The starting design is a nanobody that uses all three of its CDR loops to sit on a largely helical face of TsaE, a tRNA threonylcarbamoyladenosine biosynthesis protein from Bacteroidota. All structures and binding outcomes here are computed predictions, and nothing has been measured.

Target: MIYSLDQIDKVARKIIDDLEEHKVICVNGDMGAGKTTLIKKIGEFLGVSDAIHSPTFAIVNEYHCNDDTPMYHFDFYRITNILEAVNLGIEDYFYSNHLCFIEWSENITNLLPEKYLNINIKLTSESQREISFESYDRRK

Starting nanobody: QVQLQESGGGLVQAGGSLRLSCAVSGITSDIRLEYWYRQAPGKQRELVAIILVGDLLVYADSAKGRFTISRDNTKNTVYLQMDNLKPEDTAVYYCNALGPSGRYWGQGTQVTVSS

Structure prediction before any mutation:
Amino acid sequence: MIYSLDQIDKVARKIIDDLEEHKVICVNGDMGAGKTTLIKKIGEFLGVSDAIHSPTFAIVNEYHCNDDTPMYHFDFYRITNILEAVNLGIEDYFYSNHLCFIEWSENITNLLPEKYLNINIKLTSESQREISFESYDRRK
Amino acid sequence: QVQLQESGGGLVQAGGSLRLSCAVSGITSDIRLEYWYRQAPGKQRELVAIILVGDLLVYADSAKGRFTISRDNTKNTVYLQMDNLKPEDTAVYYCNALGPSGRYWGQGTQVTVSS
């Protein structure tokens, strides 16, 4: 699916409808691909009232949806040693059964649960992105 | 429910070796991450070693080159081989496991290294 920033509301709604039972969602793409912008829009539709911004330095931010359930937003850009993530207890969030949106998940691949959703964003031009979805299940 | 039981601790002289075992029982197919922790008297519990997804082995700096974590899936047992032990390794050692059904702790086994 190809979109521009003026279509981001439609894309965010489609993602929410297509989450199904996935709770751990990796939002993948190069720097500047629009990962945080997309997560912000999804959070707005889930009723998050606080400003959503990348937790690059804090690693994780916690937000509350309309139904007062938590939503977690991770940015692992600065993680160079997986022990940093383990010492922060990151894996407990992934097994909490609450929504986790993860930027730069390739830096912590071995901490991800066996089942998660990949959302891939690729710049196709200055104003356009391509988005694709794939479920990952490494059981067995 | 998953249950963990450590064994193999004891008293050893500095430079010696011990092999800790963590017997895992219950529905073990849910376990994805496996850890060894230790806690010295008056100190906080600290990570020693992990088996991550994909059988990636990771060690704390204090353990690198001396300790080896391993798993025998036929026995549902996780091991910590500890070589060249030092008095500062004296602690209660705990195994821990995490999976979709929760986090599980063992009772711990005492390791005492005399000088």
């Amino acid at each position: 699916m190809i979109y521009s920033l003026d279509q981001i509301d439609k894309v965010a709604r489609k993602i929410i409808d297509d989450l199904e039972e996935h709770k751990v969602i990796c939002v993948n793409g190069d720097m500047g691909a629009g990962k945080t912008t997309l997560i912000k829009k999804i959070g707005e539709f889930l009723g998050v009232s606080d400003a959503i911004h990348s937790p690059t330095f804090a690693i994780v931010n916690e937000y509350h949806c309309n139904d007062d359930t938590p939503m977690y937003h991770f940015d692992f850009y600065r993680i160079t040693n997986i022990l940093e993530a383990v010492n922060l207890g990151i894996e407990d969030y992934f097994y909490s059964n609450h929504l986790c949106f993860i930027e730069w998940s390739e830096n912590i691949t071995n901490l991800l649960p066996e089942k998660y959703l990949n959302i891939n964003i690729k710049l196709t031009s200055e104003s356009q992105r391509e988005i694709s979805f794939e479920s990952y299940d490494r059981r067995k | 429910q998953v249950q963990l039981q450590e064994s193999g601790g004891g008293l050893v002289q500095a430079g010696g070796s011990l092999r800790l075992s963590c017997a895992v029982s219950g529905i073990t197919s849910d376990i994805r991450l496996e850890y060894w922790y230790r806690q010295a008297p008056g100190k906080q519990r600290e990570l020693v070693a992990i088996i991550l997804v994909g059988d990636l082995l990771v060690y704390a700096d204090s353990a690198k080159g001396r300790f080896t974590i391993s798993r025998d899936n036929t026995k549902n047992t996780v091991y910590l081989q500890m070589d060249n032990l030092k008095p500062e390794d004296t602690a209660v050692y705990y195994c821990n496991a995490l999976g979709p059904s929760g986090r599980y702790w063992g009772q711990g086994t005492q390791v005492t290294v005399s000088s």

Numbering runs sequentially along each chain, without an antibody scheme. In CDR1, Arg32 forms a salt bridge with the target's Glu114, while Leu33 and Tyr35 meet its Glu91. CDR2 covers the target's Ile82, Leu83 and Asn110, with Val53 hydrogen-bonded to Asn110 backbone to backbone. In CDR3, Leu98 and Pro100 rest on the target's Tyr95, and Arg103 pairs with its Glu91 and Asp92. Each round makes swaps in the parent, the best nanobody so far, which is replaced only by a variant that ranks better.

The first round tries Leu52Phe in CDR2, where leucine lies against the target's Ile82 and Asn110. The variant ranks far worse, and no reliable pose emerges. Both residues are hydrophobic, so the likely trouble is fitting a larger, rigid ring.

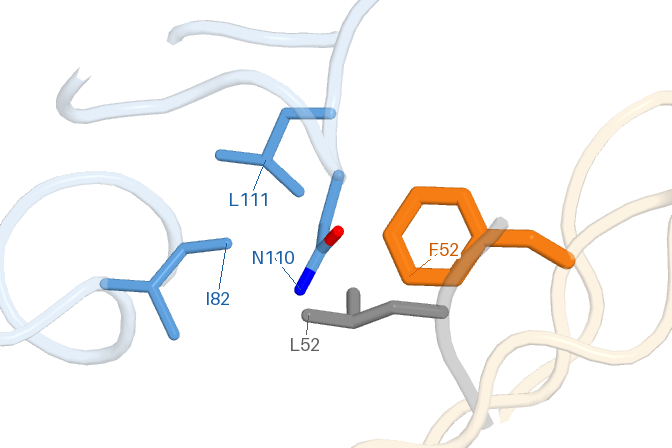
Leu52Phe, with the old side chain gray, the new one orange, and the target's Ile82, Asn110 and Leu111 blue. Throughout, dashed lines are the polar contacts of just the one model drawn; a bond that most other predictions lack is treated as absent in the text.

Next come Arg32His and Tyr35Leu in CDR1, replacing the salt bridge partner of the target's Glu114 and a hydrogen bond donor to its Glu91. Together they rank worse. His32 hydrogen-bonds to Glu114 and touches Tyr95, but Leu35 hardly reaches Glu91, and the binder's Pro100 leaves Tyr95. Weaker pairing with either glutamate could be responsible.

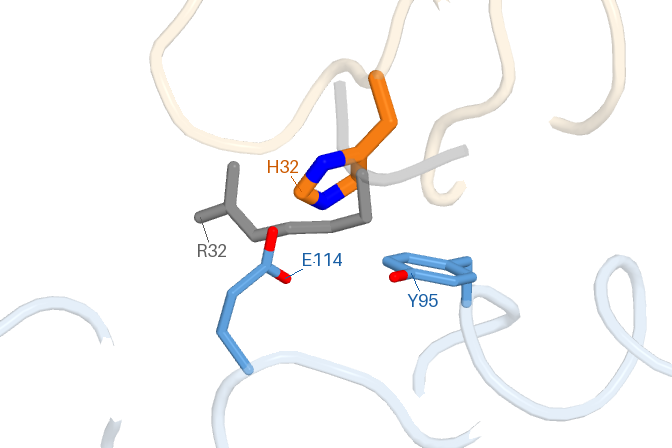
Arg32His by the target's Tyr95 and Glu114, with the old binder overlaid on the new pose.

Leu33Gln changes a CDR1 residue pressed against the target's Glu91, and Tyr59Leu a CDR2 residue that grazes its Leu83. The result ranks worse than the parent. Gln33 gains a hydrogen bond to Glu91, while the binder's Arg103 loses its salt bridge there and Leu59 stays peripheral. The new bond may merely displace an existing one.

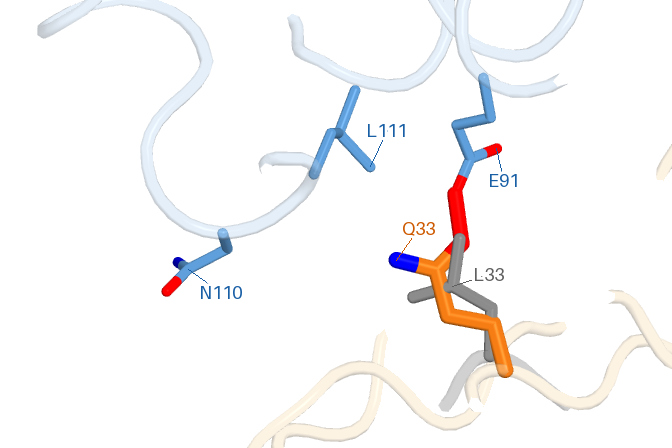
Leu33Gln with the target's Glu91, Asn110 and Leu111.

Round four combines Gly54Asn, at a CDR2 position just brushing the target's Asn110, with Pro100Leu, on its Tyr95. This pair ranks better and becomes the parent. Asn54 makes no steady contact, while Leu100 keeps the packing on Tyr95. A flexible hydrophobic side chain may fit the ring better than proline, though neither swap is tested alone.

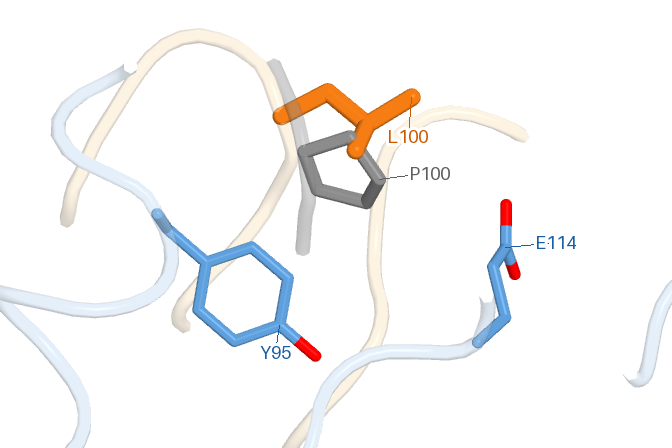
Pro100Leu near the target's Tyr95 and Glu114.

Leu98Arg and Arg103Trp alter CDR3, where leucine leans on the target's Glu91 and Tyr95 and arginine bridges its Glu91 and Asp92. The design ranks far worse, with no trustworthy pose. Charge at a packing position, loss of the salt bridges, or both may explain it.

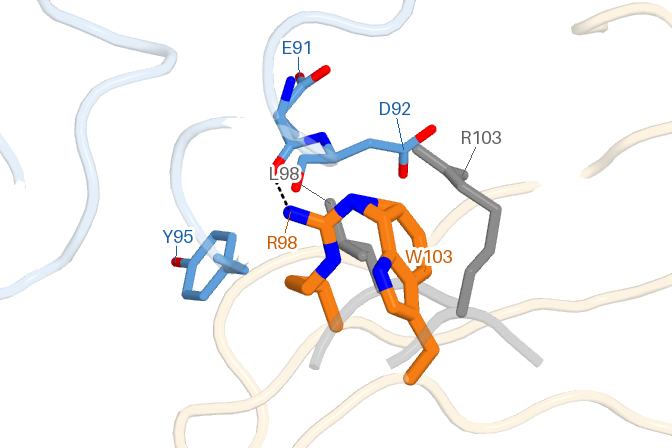
Leu98Arg and Arg103Trp with the target's Glu91, Asp92 and Tyr95.

In CDR2, Ile50Asn replaces a contact with the target's Val86, and Leu52Ile a residue now only skimming its Ile82, Asn110 and Leu111. This variant ranks far worse and cannot be placed with confidence. Asparagine gives up hydrophobic surface, and isoleucine branches closer to the backbone than leucine. Either could disturb the fit.

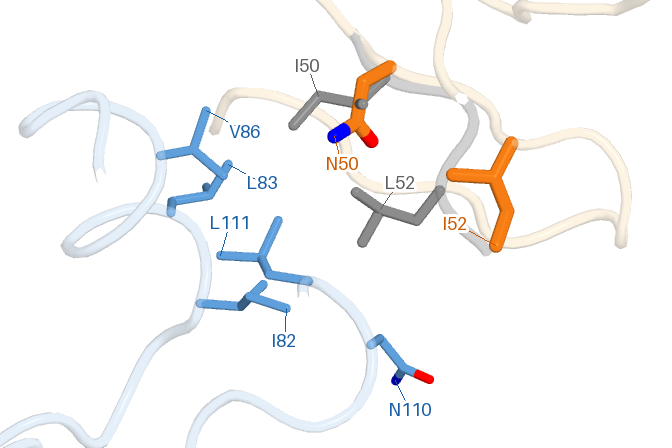
Leu52Ile and Ile50Asn, overlaid on the parent's pose by the target's Ile82, Val86 and Asn110.

Leu98Val and Leu100Ile change the two CDR3 leucines on the target's Tyr95, the first of which also touches Glu91. The ranking is worse. Val98 keeps Tyr95 but loses Glu91, Ile100 only grazes Tyr95 and Glu114, and the binder's Leu56 comes off Asn110. Leucine's reach seems to matter, beyond its hydrophobicity.

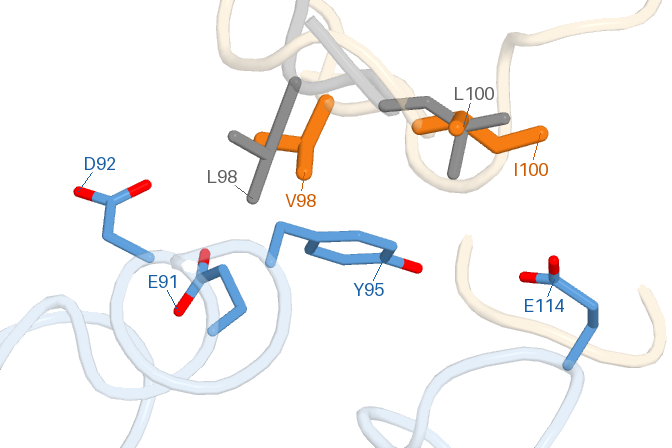
Leu98Val and Leu100Ile by the target's Glu91, Asp92, Tyr95 and Glu114.

Round eight makes Arg32Lys and Ile50Gln. The arginine touches the target's Tyr95 and pairs with Glu114, close to the like charge of Arg139, and the isoleucine sits on Val86. The variant ranks about level with the parent, which stays. Lys32 keeps only Tyr95, and Gln50 hydrogen-bonds to Glu91. Elsewhere, packing grows on the target's Tyr95, Glu114 and Asp92 but recedes from Asn110, and the binder's Arg103 releases Glu91. Gains and losses apparently cancel.

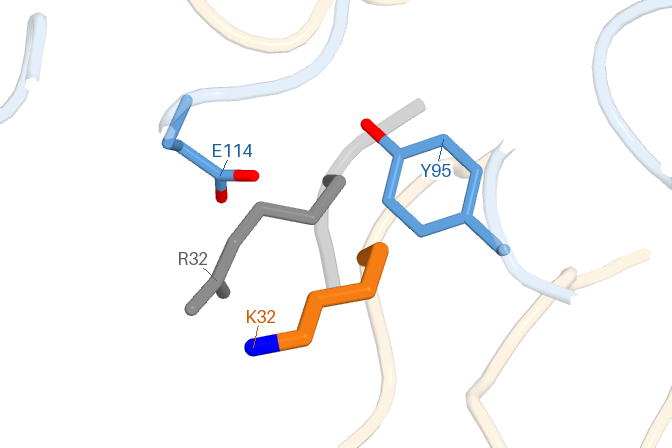
Arg32Lys near the target's Tyr95 and Glu114.

Ile50Phe changes that same contact with the target's Val86, this time alone. It ranks worse. Phe50 reaches both Leu83 and Val86, but the binder's Val53 and Leu56 stop packing on Asn110. The ring may win its extra contact by nudging the rest of CDR2 away.

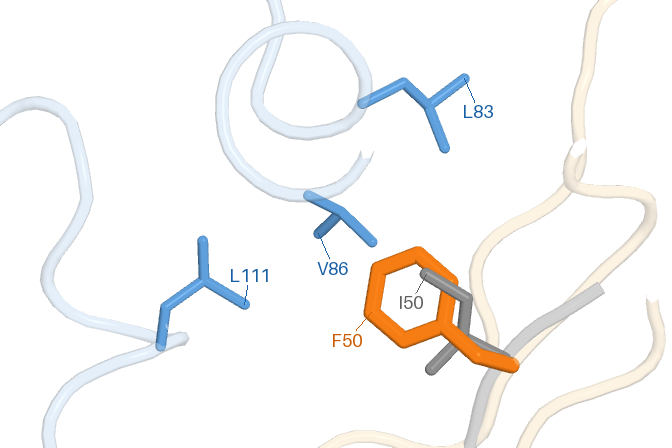
Ile50Phe with the target's Leu83, Val86 and Leu111.

Tyr59Phe removes a hydroxyl at the fringe of the target's Leu83, while Leu98Asp replaces the leucine on its Glu91 and Tyr95. Far worse is how the pair ranks, and no dependable pose is found. Asp98 is the likelier cause, since it trades hydrophobic packing for a negative charge near the target's acids.

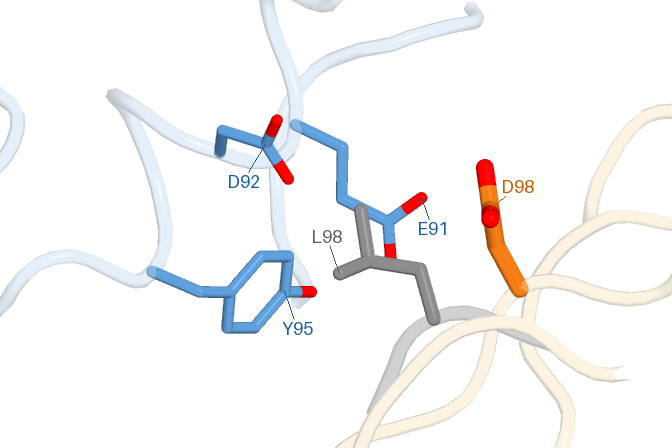
Leu98Asp with the target's Glu91, Asp92 and Tyr95.

Val53Leu enlarges a CDR2 residue lying on the target's Asn110, and Arg103Leu replaces the partner of its Glu91 and Asp92. The design ranks far worse, its placement uncertain. As in round five, the acidic pair loses its arginine, which suggests that charge matters, although crowding at position 53 could contribute.

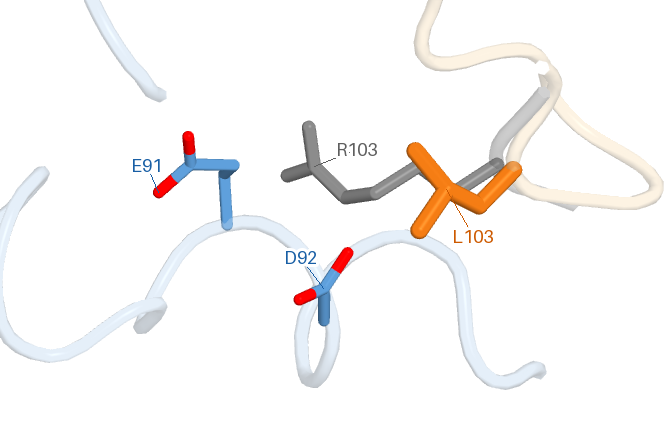
Arg103Leu, overlaid on the parent's pose by the target's Glu91 and Asp92.

Round twelve joins Leu52Arg, in light contact with the target's Ile82, Asn110 and Leu111, to Gly99Asn, a CDR3 position grazing its Tyr95. They rank far worse. The pose shifts, with Arg52 bonding to the target's Leu112 backbone and Glu114 but approaching the positive Arg138. Asn99 finds no steady partner, and the binder loses Val53 packing on Asn110, Val58 on Leu83, and the bridge from Arg103 to Glu91. The new polar contacts seem a poor trade for the original seating.

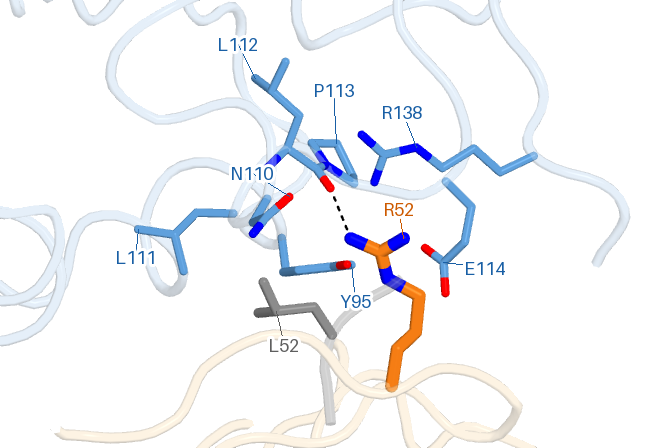
Leu52Arg near the target's Leu112, Glu114 and Arg138, with the old binder overlaid on the new pose.

Val58Phe enlarges the CDR2 residue on the target's Ile82 and Leu83, and Gly99Leu adds a side chain at the edge of its Tyr95. This combination ranks far worse. Both positions keep the same partners, so the contacts do not explain the drop. Crowding at 58 or lost glycine flexibility at 99 is possible.

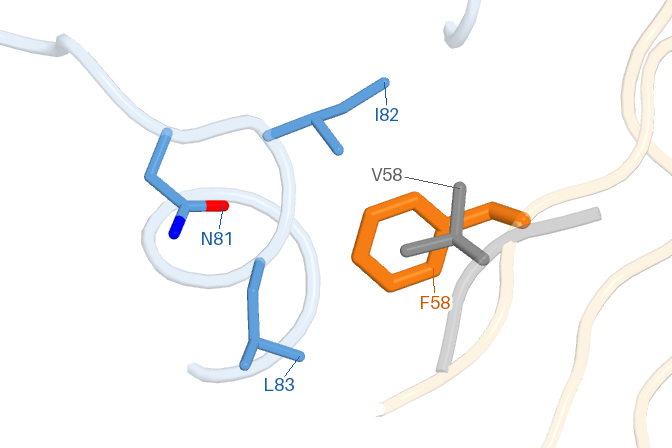
Val58Phe with the target's Asn81, Ile82 and Leu83.

Thr28Val in CDR1 and Leu57Pro in CDR2 change residues with no steady target contact. The variant ranks better and takes over as parent. Neither new residue engages the target, but the binder's Leu52 packs on Ile82 again and Val53 regains its backbone hydrogen bond to Asn110. Proline may steady CDR2, though Val28 could share the credit.

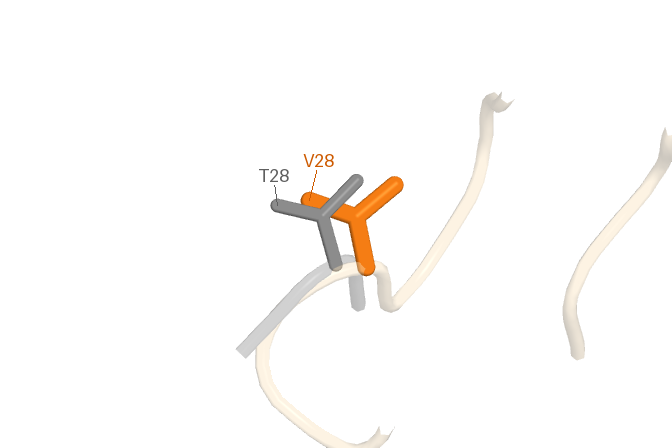
Thr28Val, with no target residue close enough to draw.

Val58Ala trims a CDR2 residue that now rests on the target's Leu83. It ranks better and is carried forward. Ala58 keeps that contact, so a methyl group appears sufficient and may let the loop settle more easily. This fits the earlier result with phenylalanine.

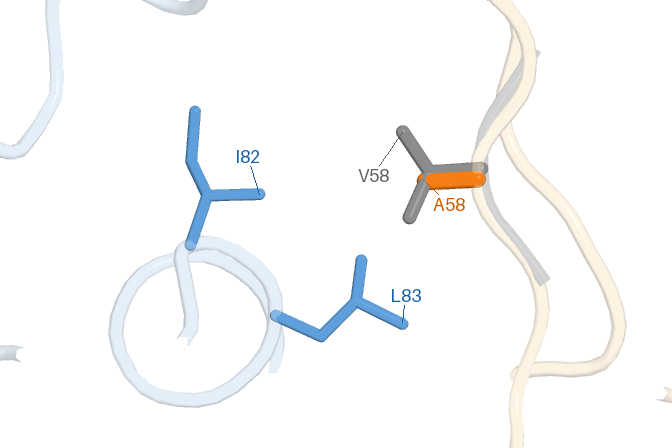
Val58Ala beside the target's Ile82 and Leu83.

Ile31Thr and Glu34Asp alter CDR1 residues without a steady target partner. The pair ranks worse. The new residues make no lasting contact either, but the binder's Arg32 switches from Glu114 to Glu91, and its Asp30 approaches the like-charged Glu114. Its Leu33 also leaves Glu91, and framework Leu47 leaves Leu83. The swaps probably act by reshaping the loop.

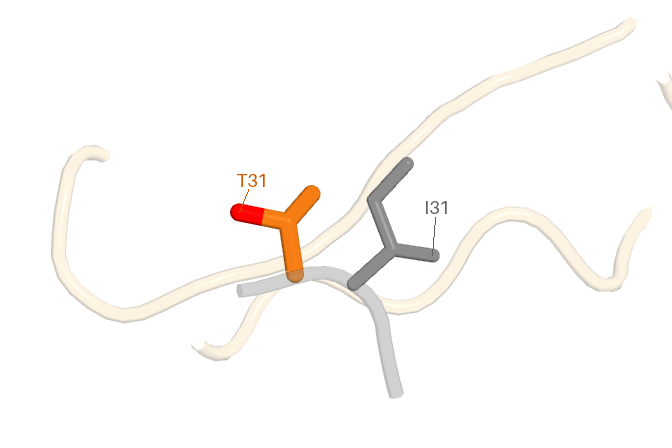
Ile31Thr, with no target residue near enough to show.

The best design comes from round fifteen and carries Thr28Val, Gly54Asn, Leu57Pro, Val58Ala and Pro100Leu. It ranks far better than the start, with a confidently predicted interface in which Asn54 now hydrogen-bonds to the target's Asn110.

Final nanobody: QVQLQESGGGLVQAGGSLRLSCAVSGIVSDIRLEYWYRQAPGKQRELVAIILVNDLPAYADSAKGRFTISRDNTKNTVYLQMDNLKPEDTAVYYCNALGLSGRYWGQGTQVTVSS

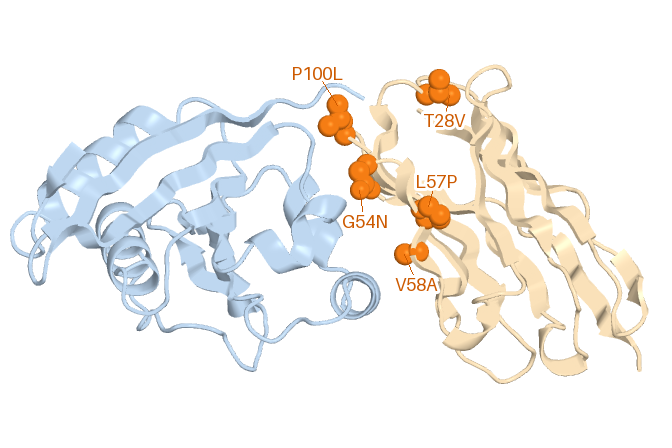
The final complex, with the target pale blue, the binder pale orange, and side chains that differ from the start as orange spheres.

On the target's Ile82, Leu83, Val86 and Leu111, the predictions favor modest hydrophobic side chains: the binder's Leu47, Ile50, Leu52 and a small Ala58. They favor a CDR2 that meets the target's Asn110 through the Val53 backbone and Asn54, perhaps supported by Pro57, and leucines at 98 and 100 against its Tyr95. The target's Glu91 and Asp92 appear best served by Arg103, with Leu33 packing on Glu91 and Tyr35 donating a hydrogen bond. Arg32 suits its Glu114, though lysine there and glutamine at 50 are tolerated together.

The predictions disfavor aromatic bulk at binder positions 50 and 52. With less certainty, because the swaps came in pairs, they also argue against bulk at 58, charge at 52 or 98, and replacing Gly99 or Arg103. Above all, they favor preserving the fit of the loops over adding a contact that unsettles it.